Scientist: The target is bacterial small ribosomal subunit protein uS19: MARSIKKGPFADDHLKKKVEAQSGSEKKQVIKTWSRRSTIFPDFIGHTFAVYDGRKHVPVFVTEDMVGHKLGEFAPTRTFKGHAADDKKTRR

The starting design is an antibody Fv: VH: EVQLVESGGGLVQPGGSLRLSCAASGFTFKLSYMNWVRQAPGKGLEWVGQIKIKYLGYTTHYAESVKGRFTISRDDSKNSLYLQMNSLKTEDTAVYYCARSAKSHTGFTYWGQGTTVTVSS VL: DIVMTQTPLSLSVTPGQPASISCKSSQSLVSKYGLNRLNWVLQKPGQSPQRLIYEASNRDSGVPDRFSGSGSGTDFTLKISRVEAEDVGVYYCMQSLDGYTFGQGTKLEIK

Predicted starting complex, target first:
């Protein structure tokens, strides 16, 4: 714990509340969020988050190996170099 | 369709041992906390113990009445939950249910049909 | 350990009449996010238990709306607005805040 003081774990309370509120449910709803900086806690395992990437909300199903990472790591923001033009020339 | 099917119950003498199994299907077993709950003949329900998921080190918790005698384990590759019961006592006589919870603070969303353990001289 | 106390332990009801079951805990069941860690479970004759209500007041899928849960903290109630023959069985409250503890059960019978 003490060794990570520089950026200790953080998750928005509204996300924690939403996760807790549906943890008892038989079917879990997708949690729409803009909180890219929230750390994935063990309680988030098995939930799906629709994480904003600057354009749309990308679905992220949380598994155990994602714990400790931030939600935004699984919905990368895109640099708009514009336009899908380069796919014609380089890779397909 | 969700199914939890217990097996391995039977008659055993006091001091004996028995191993129960629970086969799971229809849900993501490896992301579920799994529980054993028992019901003595003509009595109410009693929680026996819980095993958490791999990320949490498969940590187990037990009711005081069975600590040191019972061991819960799981095999996520076989979607199977186990209960090893040692040093059995007559008060362990019950129907044993396998039950799924989403977390340690949620109720049980799925229950098996139960398997009967009788501890008698 | 959190002790769960149900009353009554037995209830005999004329079909169509209401029923009410009380459940009291030895300590508050409220989580830090304001959720009541209280569940209601029904075991019909010859069947496995099944959850009816989670978080004090949420009905599980397929549970008729004549069932309602209420209460918070230490005092909880399950109500059946109009009892039907299919409602017979044993009703348990169960706390899920710290381990799991069931009440003694309330046997519901048709009069």

How does it sit?

Colleague: All structures and binding effects here are computed predictions, with nothing measured at the bench. H: and L: mark the antibody's heavy and light chains, each numbered sequentially; target residues have no prefix.

CDR-H1 and CDR-H2 cover the patch around P42, I45 and E64. CDR-H3 reaches D43 and the loop from S23 to E26, which the light framework also touches. CDR-L1 lies along the helix bearing E20.

Scientist: The first candidate is H:K103T/L:R37H. The lysine rests on D43 and hydrogen-bonds to the I45 backbone; the arginine forms a salt bridge with E20. Is predicted binding better, or not?

Colleague: Better, yes, and this becomes the baseline. H:T103 only grazes S23 and D43, while L:H37 lies against E20 without the salt bridge. The contacts don't explain the gain, and neither change can be credited alone.

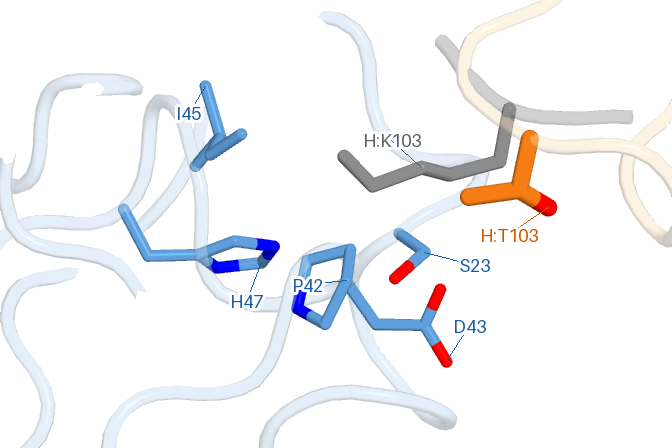
H:K103T near S23, D43 and I45, with the old side chain gray, the new one orange and target residues blue. In every panel, a dashed line is a polar contact in that particular model; a bond that most other predictions lack is treated as absent in the text.

Scientist: H:L31 now touches I45 and E64. Framework residue L:Y54 lies over G24 and hydrogen-bonds to S25. Is H:L31D/L:Y54L expected to enhance or reduce affinity?

Colleague: Expected to reduce it greatly, with no reliable pose. The cost could come from placing a charge beside I45, or from losing the tyrosine's ring and hydroxyl.

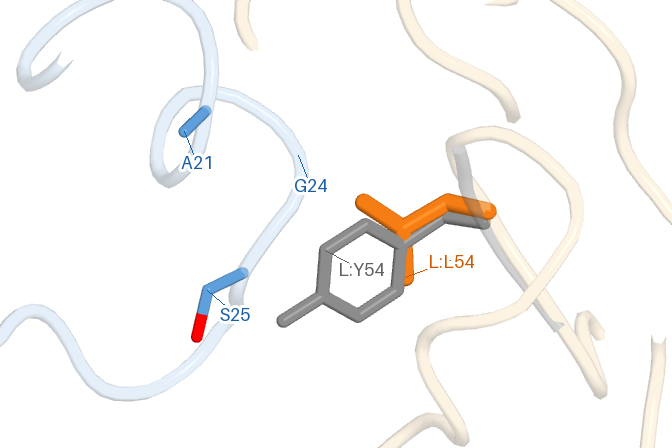
L:Y54L overlaid on the earlier pose, near G24 and S25.

Scientist: H:L31I/H:T103Y replaces that same leucine and the threonine grazing S23 and D43. Is predicted binding increased, decreased or unchanged?

Colleague: Sharply decreased. No dependable pose emerges. Isoleucine branches closer to the backbone and tyrosine adds bulk, so either might fit poorly.

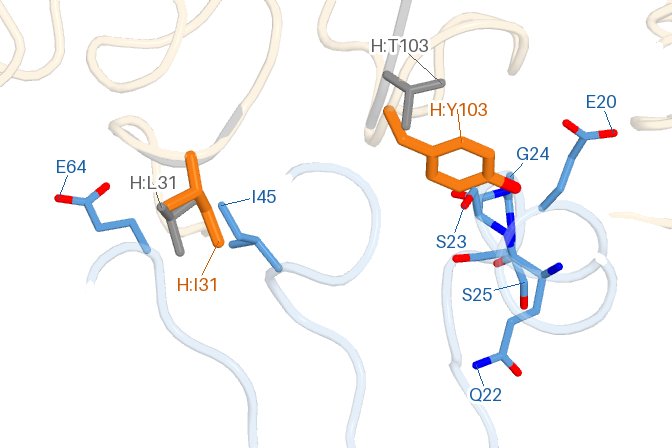
H:L31I/H:T103Y overlaid on the earlier pose, near S23, I45 and E64.

Scientist: And H:T103Y alone, at that light contact with S23 and D43: is modelled binding better?

Colleague: No, it's far worse, again without a trustworthy pose. The tyrosine is enough to do the damage. A site that accepts threonine or flexible lysine may lack room for a rigid ring.

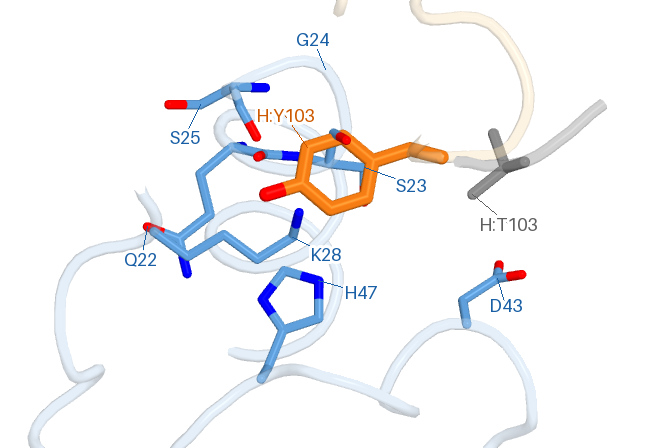
H:T103Y overlaid on the earlier pose, near S23 and D43.

Scientist: Next door in CDR-H3, H:A102 just brushes S23. Should H:A102L enhance or reduce affinity?

Colleague: A large reduction is expected, and the antibody's placement becomes uncertain. Leucine probably crowds the target loop where alanine's methyl group fits.

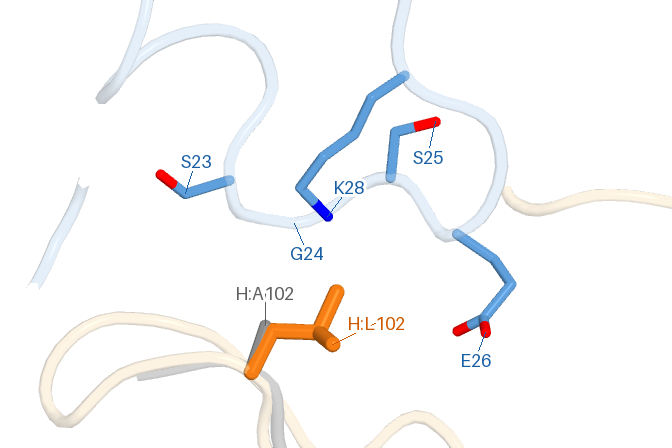
H:A102L beside S23, G24 and S25.

Scientist: H:L56 in CDR-H2 leans on P42, and L:H37 on E20. How would you classify the predicted effect of H:L56F/L:H37K on binding?

Colleague: About unchanged, so the baseline stays. H:F56 still meets P42, while L:K37 only skims E20 and S23. Elsewhere, H:L31 picks up F61 and H:I53 picks up I45, so small gains and losses may cancel.

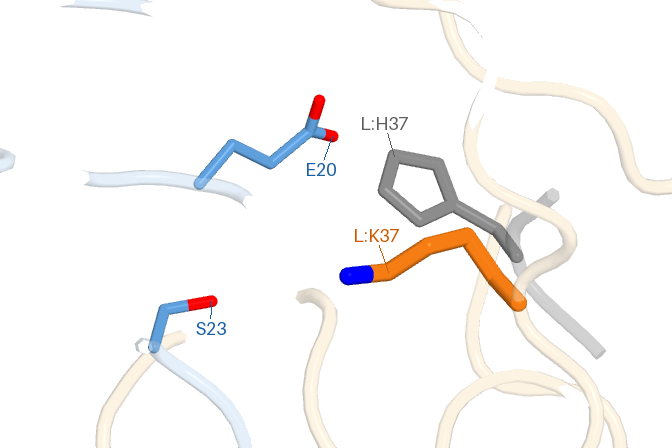
L:H37K beside E20 and S23.

Scientist: H:L56S puts a small polar residue in place of the leucine on P42. Is predicted binding better, or not?

Colleague: Not better; essentially unchanged, and the leucine stays. Serine makes no lasting target contact, which suggests that this position's contact with P42 contributes little.

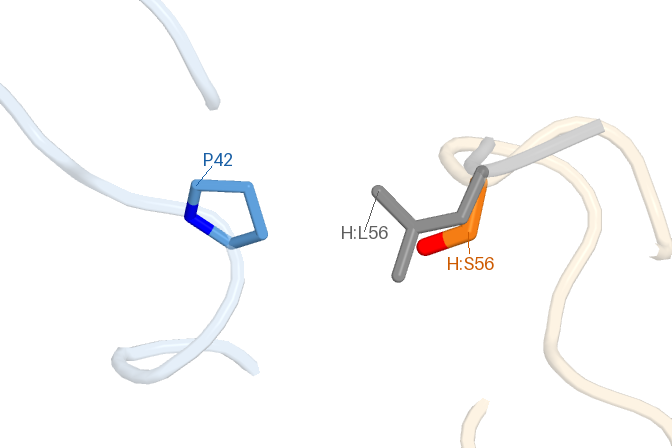
H:L56S beside P42.

Scientist: H:Y55 sits against P42 and V67, and H:T103 brushes S23 and D43. Is H:Y55L/H:T103Y expected to enhance or reduce affinity?

Colleague: Expected to reduce it severely, leaving no credible pose. H:T103Y does that by itself, so this says little about leucine at H:55.

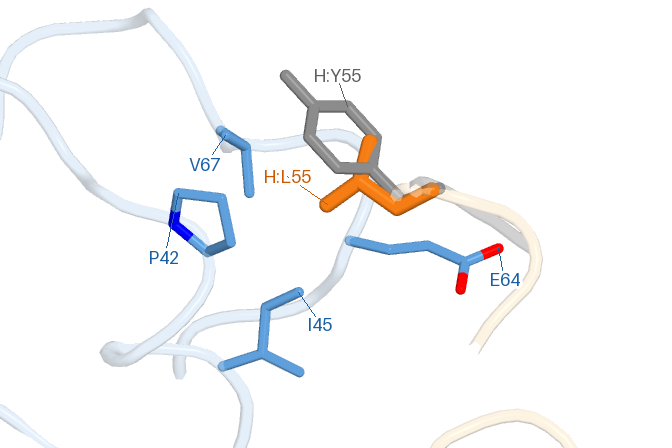
H:Y55L overlaid on the earlier pose, near P42 and V67.

Scientist: Take H:L31D alone, replacing the CDR-H1 leucine against I45 and E64. Is computed binding increased, decreased or unchanged?

Colleague: Greatly increased, making this the baseline. Aspartate keeps both contacts and adds a hydrogen bond to the E64 backbone. H:I53 now meets E64 too, while H:Y55 gains a backbone hydrogen bond with E64 and touches G68.

An acid beside a glutamate looks unpromising, but a carboxylate can accept a hydrogen bond from a backbone NH, which may anchor this region. The result also points to L:Y54L as the harmful part of the earlier pair.

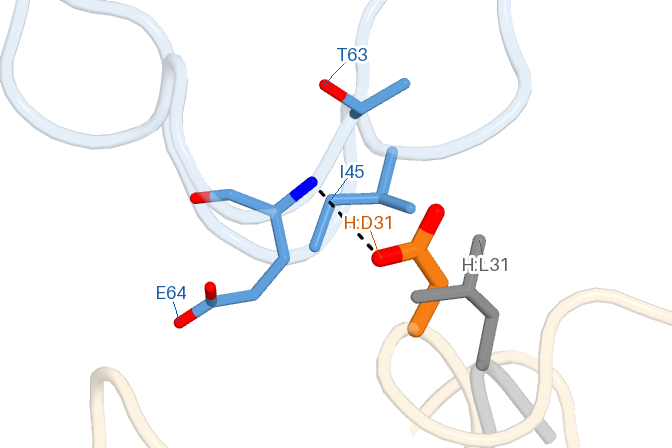
H:L31D beside I45, T63 and E64.

Scientist: H:L56 touches P42, and L:S31 hydrogen-bonds to E20. Is predicted binding better after H:L56Y/L:S31E?

Colleague: No, it's much worse, with no convincing pose. Since H:56 tolerates phenylalanine and serine, I suspect L:S31E, which turns a partner of E20's carboxylate into a like charge. Neither change is isolated, though.

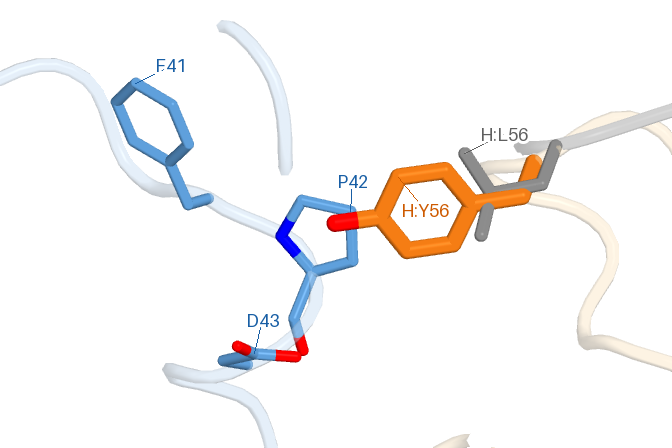
H:L56Y overlaid on the earlier pose, near F41, P42 and D43.

Scientist: H:Y55 contacts P42, E64, V67 and G68, while L:L35 covers E20 and A21. Should H:Y55R/L:L35I enhance or reduce affinity?

Colleague: It's expected to reduce it steeply, and the pose is unresolved. Arginine may be a poor substitute for an aromatic ring on that largely nonpolar patch, though the isoleucine could also contribute.

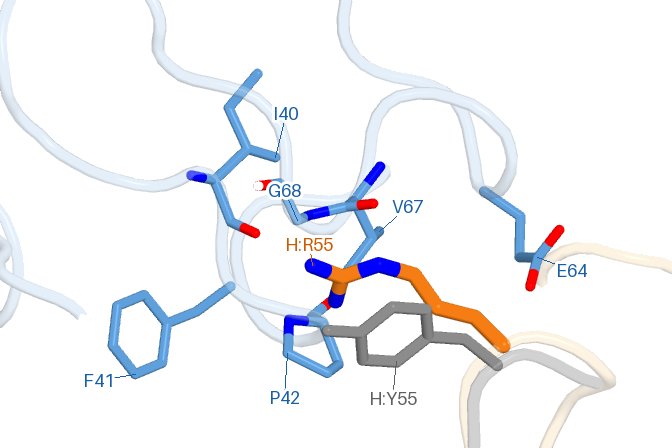
H:Y55R overlaid on the earlier pose, near P42, E64 and V67.

Scientist: L:Y54 rests on G24 and S25, hydrogen-bonding to the latter, and L:D60 sits near the like charge of E26. Classify the predicted effect of L:Y54F/L:D60L on binding.

Colleague: Heavily decreased, with no reliable placement. Any relief of repulsion appears to be outweighed. Phenylalanine lacks the hydroxyl, as does the earlier leucine, so the bond to S25 may matter, but L:D60L cannot be cleared.

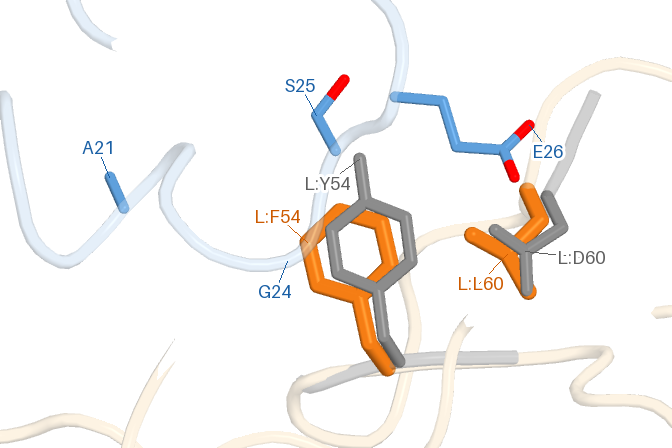
L:Y54F/L:D60L overlaid on the earlier pose, near G24, S25 and E26.

Scientist: H:L56E/L:L35V replaces the leucine on P42 and the one on E20 and A21. Is modelled binding better, or not?

Colleague: Better, yes, and both changes enter the baseline. H:E56 still touches P42, and L:V35 keeps E20 but gives up A21. Salt bridges appear from H:K30 to D65 and from H:R100 to E26, and L:Y33 hydrogen-bonds to D13. The pair may let neighboring residues settle into better polar contacts, though I can't divide the credit.

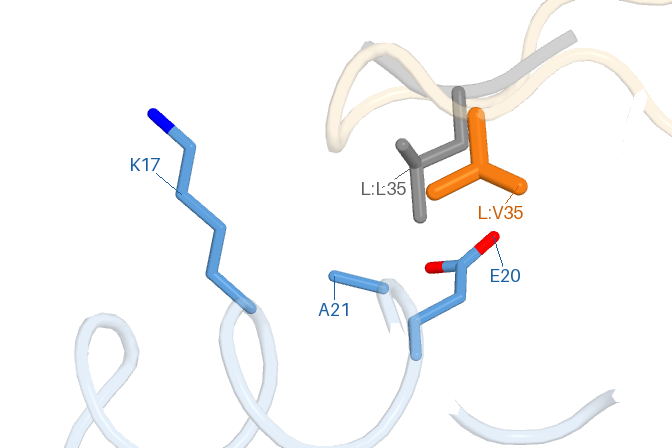
L:L35V beside K17, E20 and A21.

Scientist: L:E55 in CDR-L2 hydrogen-bonds to the G24 backbone. Is L:E55S expected to enhance or reduce affinity?

Colleague: Expected to do neither, so the baseline keeps glutamate. Serine has no consistent contact with the target, suggesting that this hydrogen bond is dispensable.

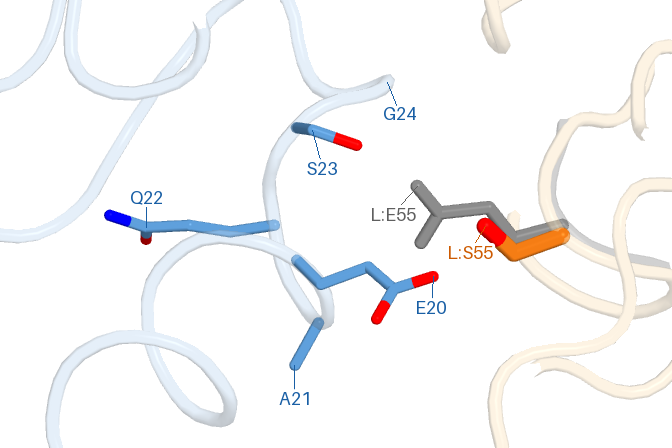
L:E55S near S23 and G24.

Scientist: H:D31 now lies against I45 and T63 and bonds to the E64 backbone. With H:D31I, is predicted binding increased, decreased or unchanged?

Colleague: Decreased, so aspartate stays. The pose shifts, putting isoleucine against E64 and V67. H:T28 gains a hydrogen bond to E64, and H:Y33 and H:I53 meet P42. However, the salt bridge from H:K30 to D65 breaks, H:I53 leaves E64 and H:Y55 leaves P42. Like leucine, isoleucine has no side-chain acceptor, which fits the idea of aspartate as an anchor.

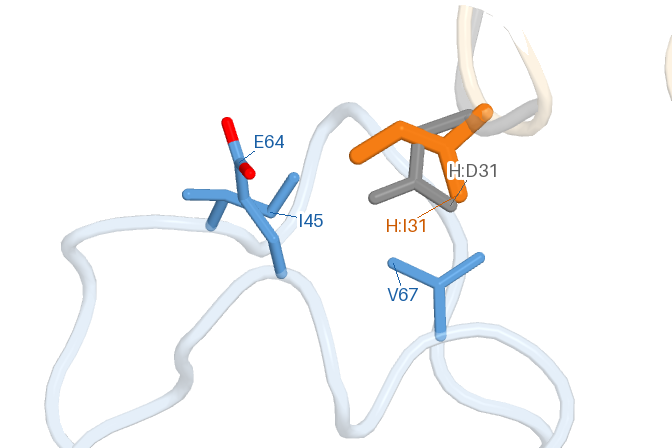
H:D31I near I45, E64 and V67, with the earlier binder overlaid on the new pose.

Scientist: H:I53 presses on E64, and L:H37 both touches and hydrogen-bonds to E20. Is predicted binding better after H:I53N/L:H37N?

Colleague: No, it's far worse, and no pose is dependable. Asparagine may supply too little nonpolar surface at H:53 or too little reach at L:37; the pair doesn't distinguish these.

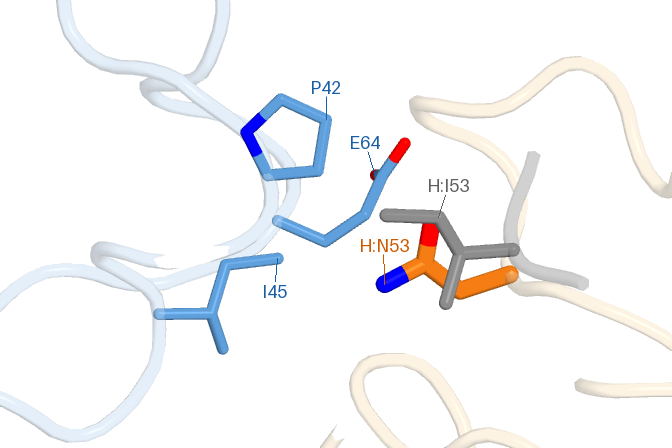
H:I53N overlaid on the earlier pose, near P42, I45 and E64.

Scientist: Which design comes out best overall?

Colleague: The one carrying H:L31D/H:L56E/H:K103T/L:L35V/L:R37H: VH: EVQLVESGGGLVQPGGSLRLSCAASGFTFKDSYMNWVRQAPGKGLEWVGQIKIKYEGYTTHYAESVKGRFTISRDDSKNSLYLQMNSLKTEDTAVYYCARSATSHTGFTYWGQGTTVTVSS VL: DIVMTQTPLSLSVTPGQPASISCKSSQSLVSKYGVNHLNWVLQKPGQSPQRLIYEASNRDSGVPDRFSGSGSGTDFTLKISRVEAEDVGVYYCMQSLDGYTFGQGTKLEIK

It is predicted to bind far better than the start, with a confidently modelled interface.

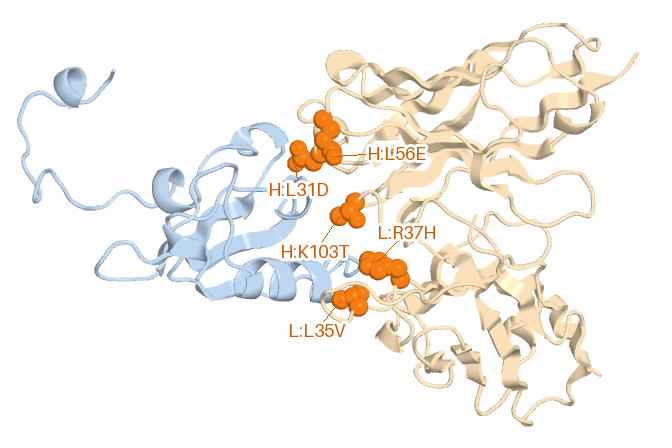
The final complex, with the target pale blue, the binder pale orange and side chains that differ from the start as orange spheres.

Scientist: What does this target want from a binder?

Colleague: Most clearly, the predictions favor aspartate at H:31, bonding to the E64 backbone. Around it, the favored design has nonpolar H:I53 against E64, aromatic H:Y55 over P42 and V67, and positive H:K30 facing D65. It meets E20 with the hydrogen-bonding side chains of L:S31 and L:H37 beside compact L:V35, and lays L:Y33 along the same helix. Tyrosine at L:54 holds G24 and S25, and H:R100 pairs with E26. Several of these preferences rest only on contacts or paired changes.

The predictions also favor small residues at H:102 and H:103, while H:56 and L:55 can lose their contacts at little cost. They argue against leucine at H:102, tyrosine at H:103, an aliphatic residue at H:31 and replacing L:Y54. More tentatively, they discourage an acid at L:31 facing E20, or arginine in place of the ring at H:55.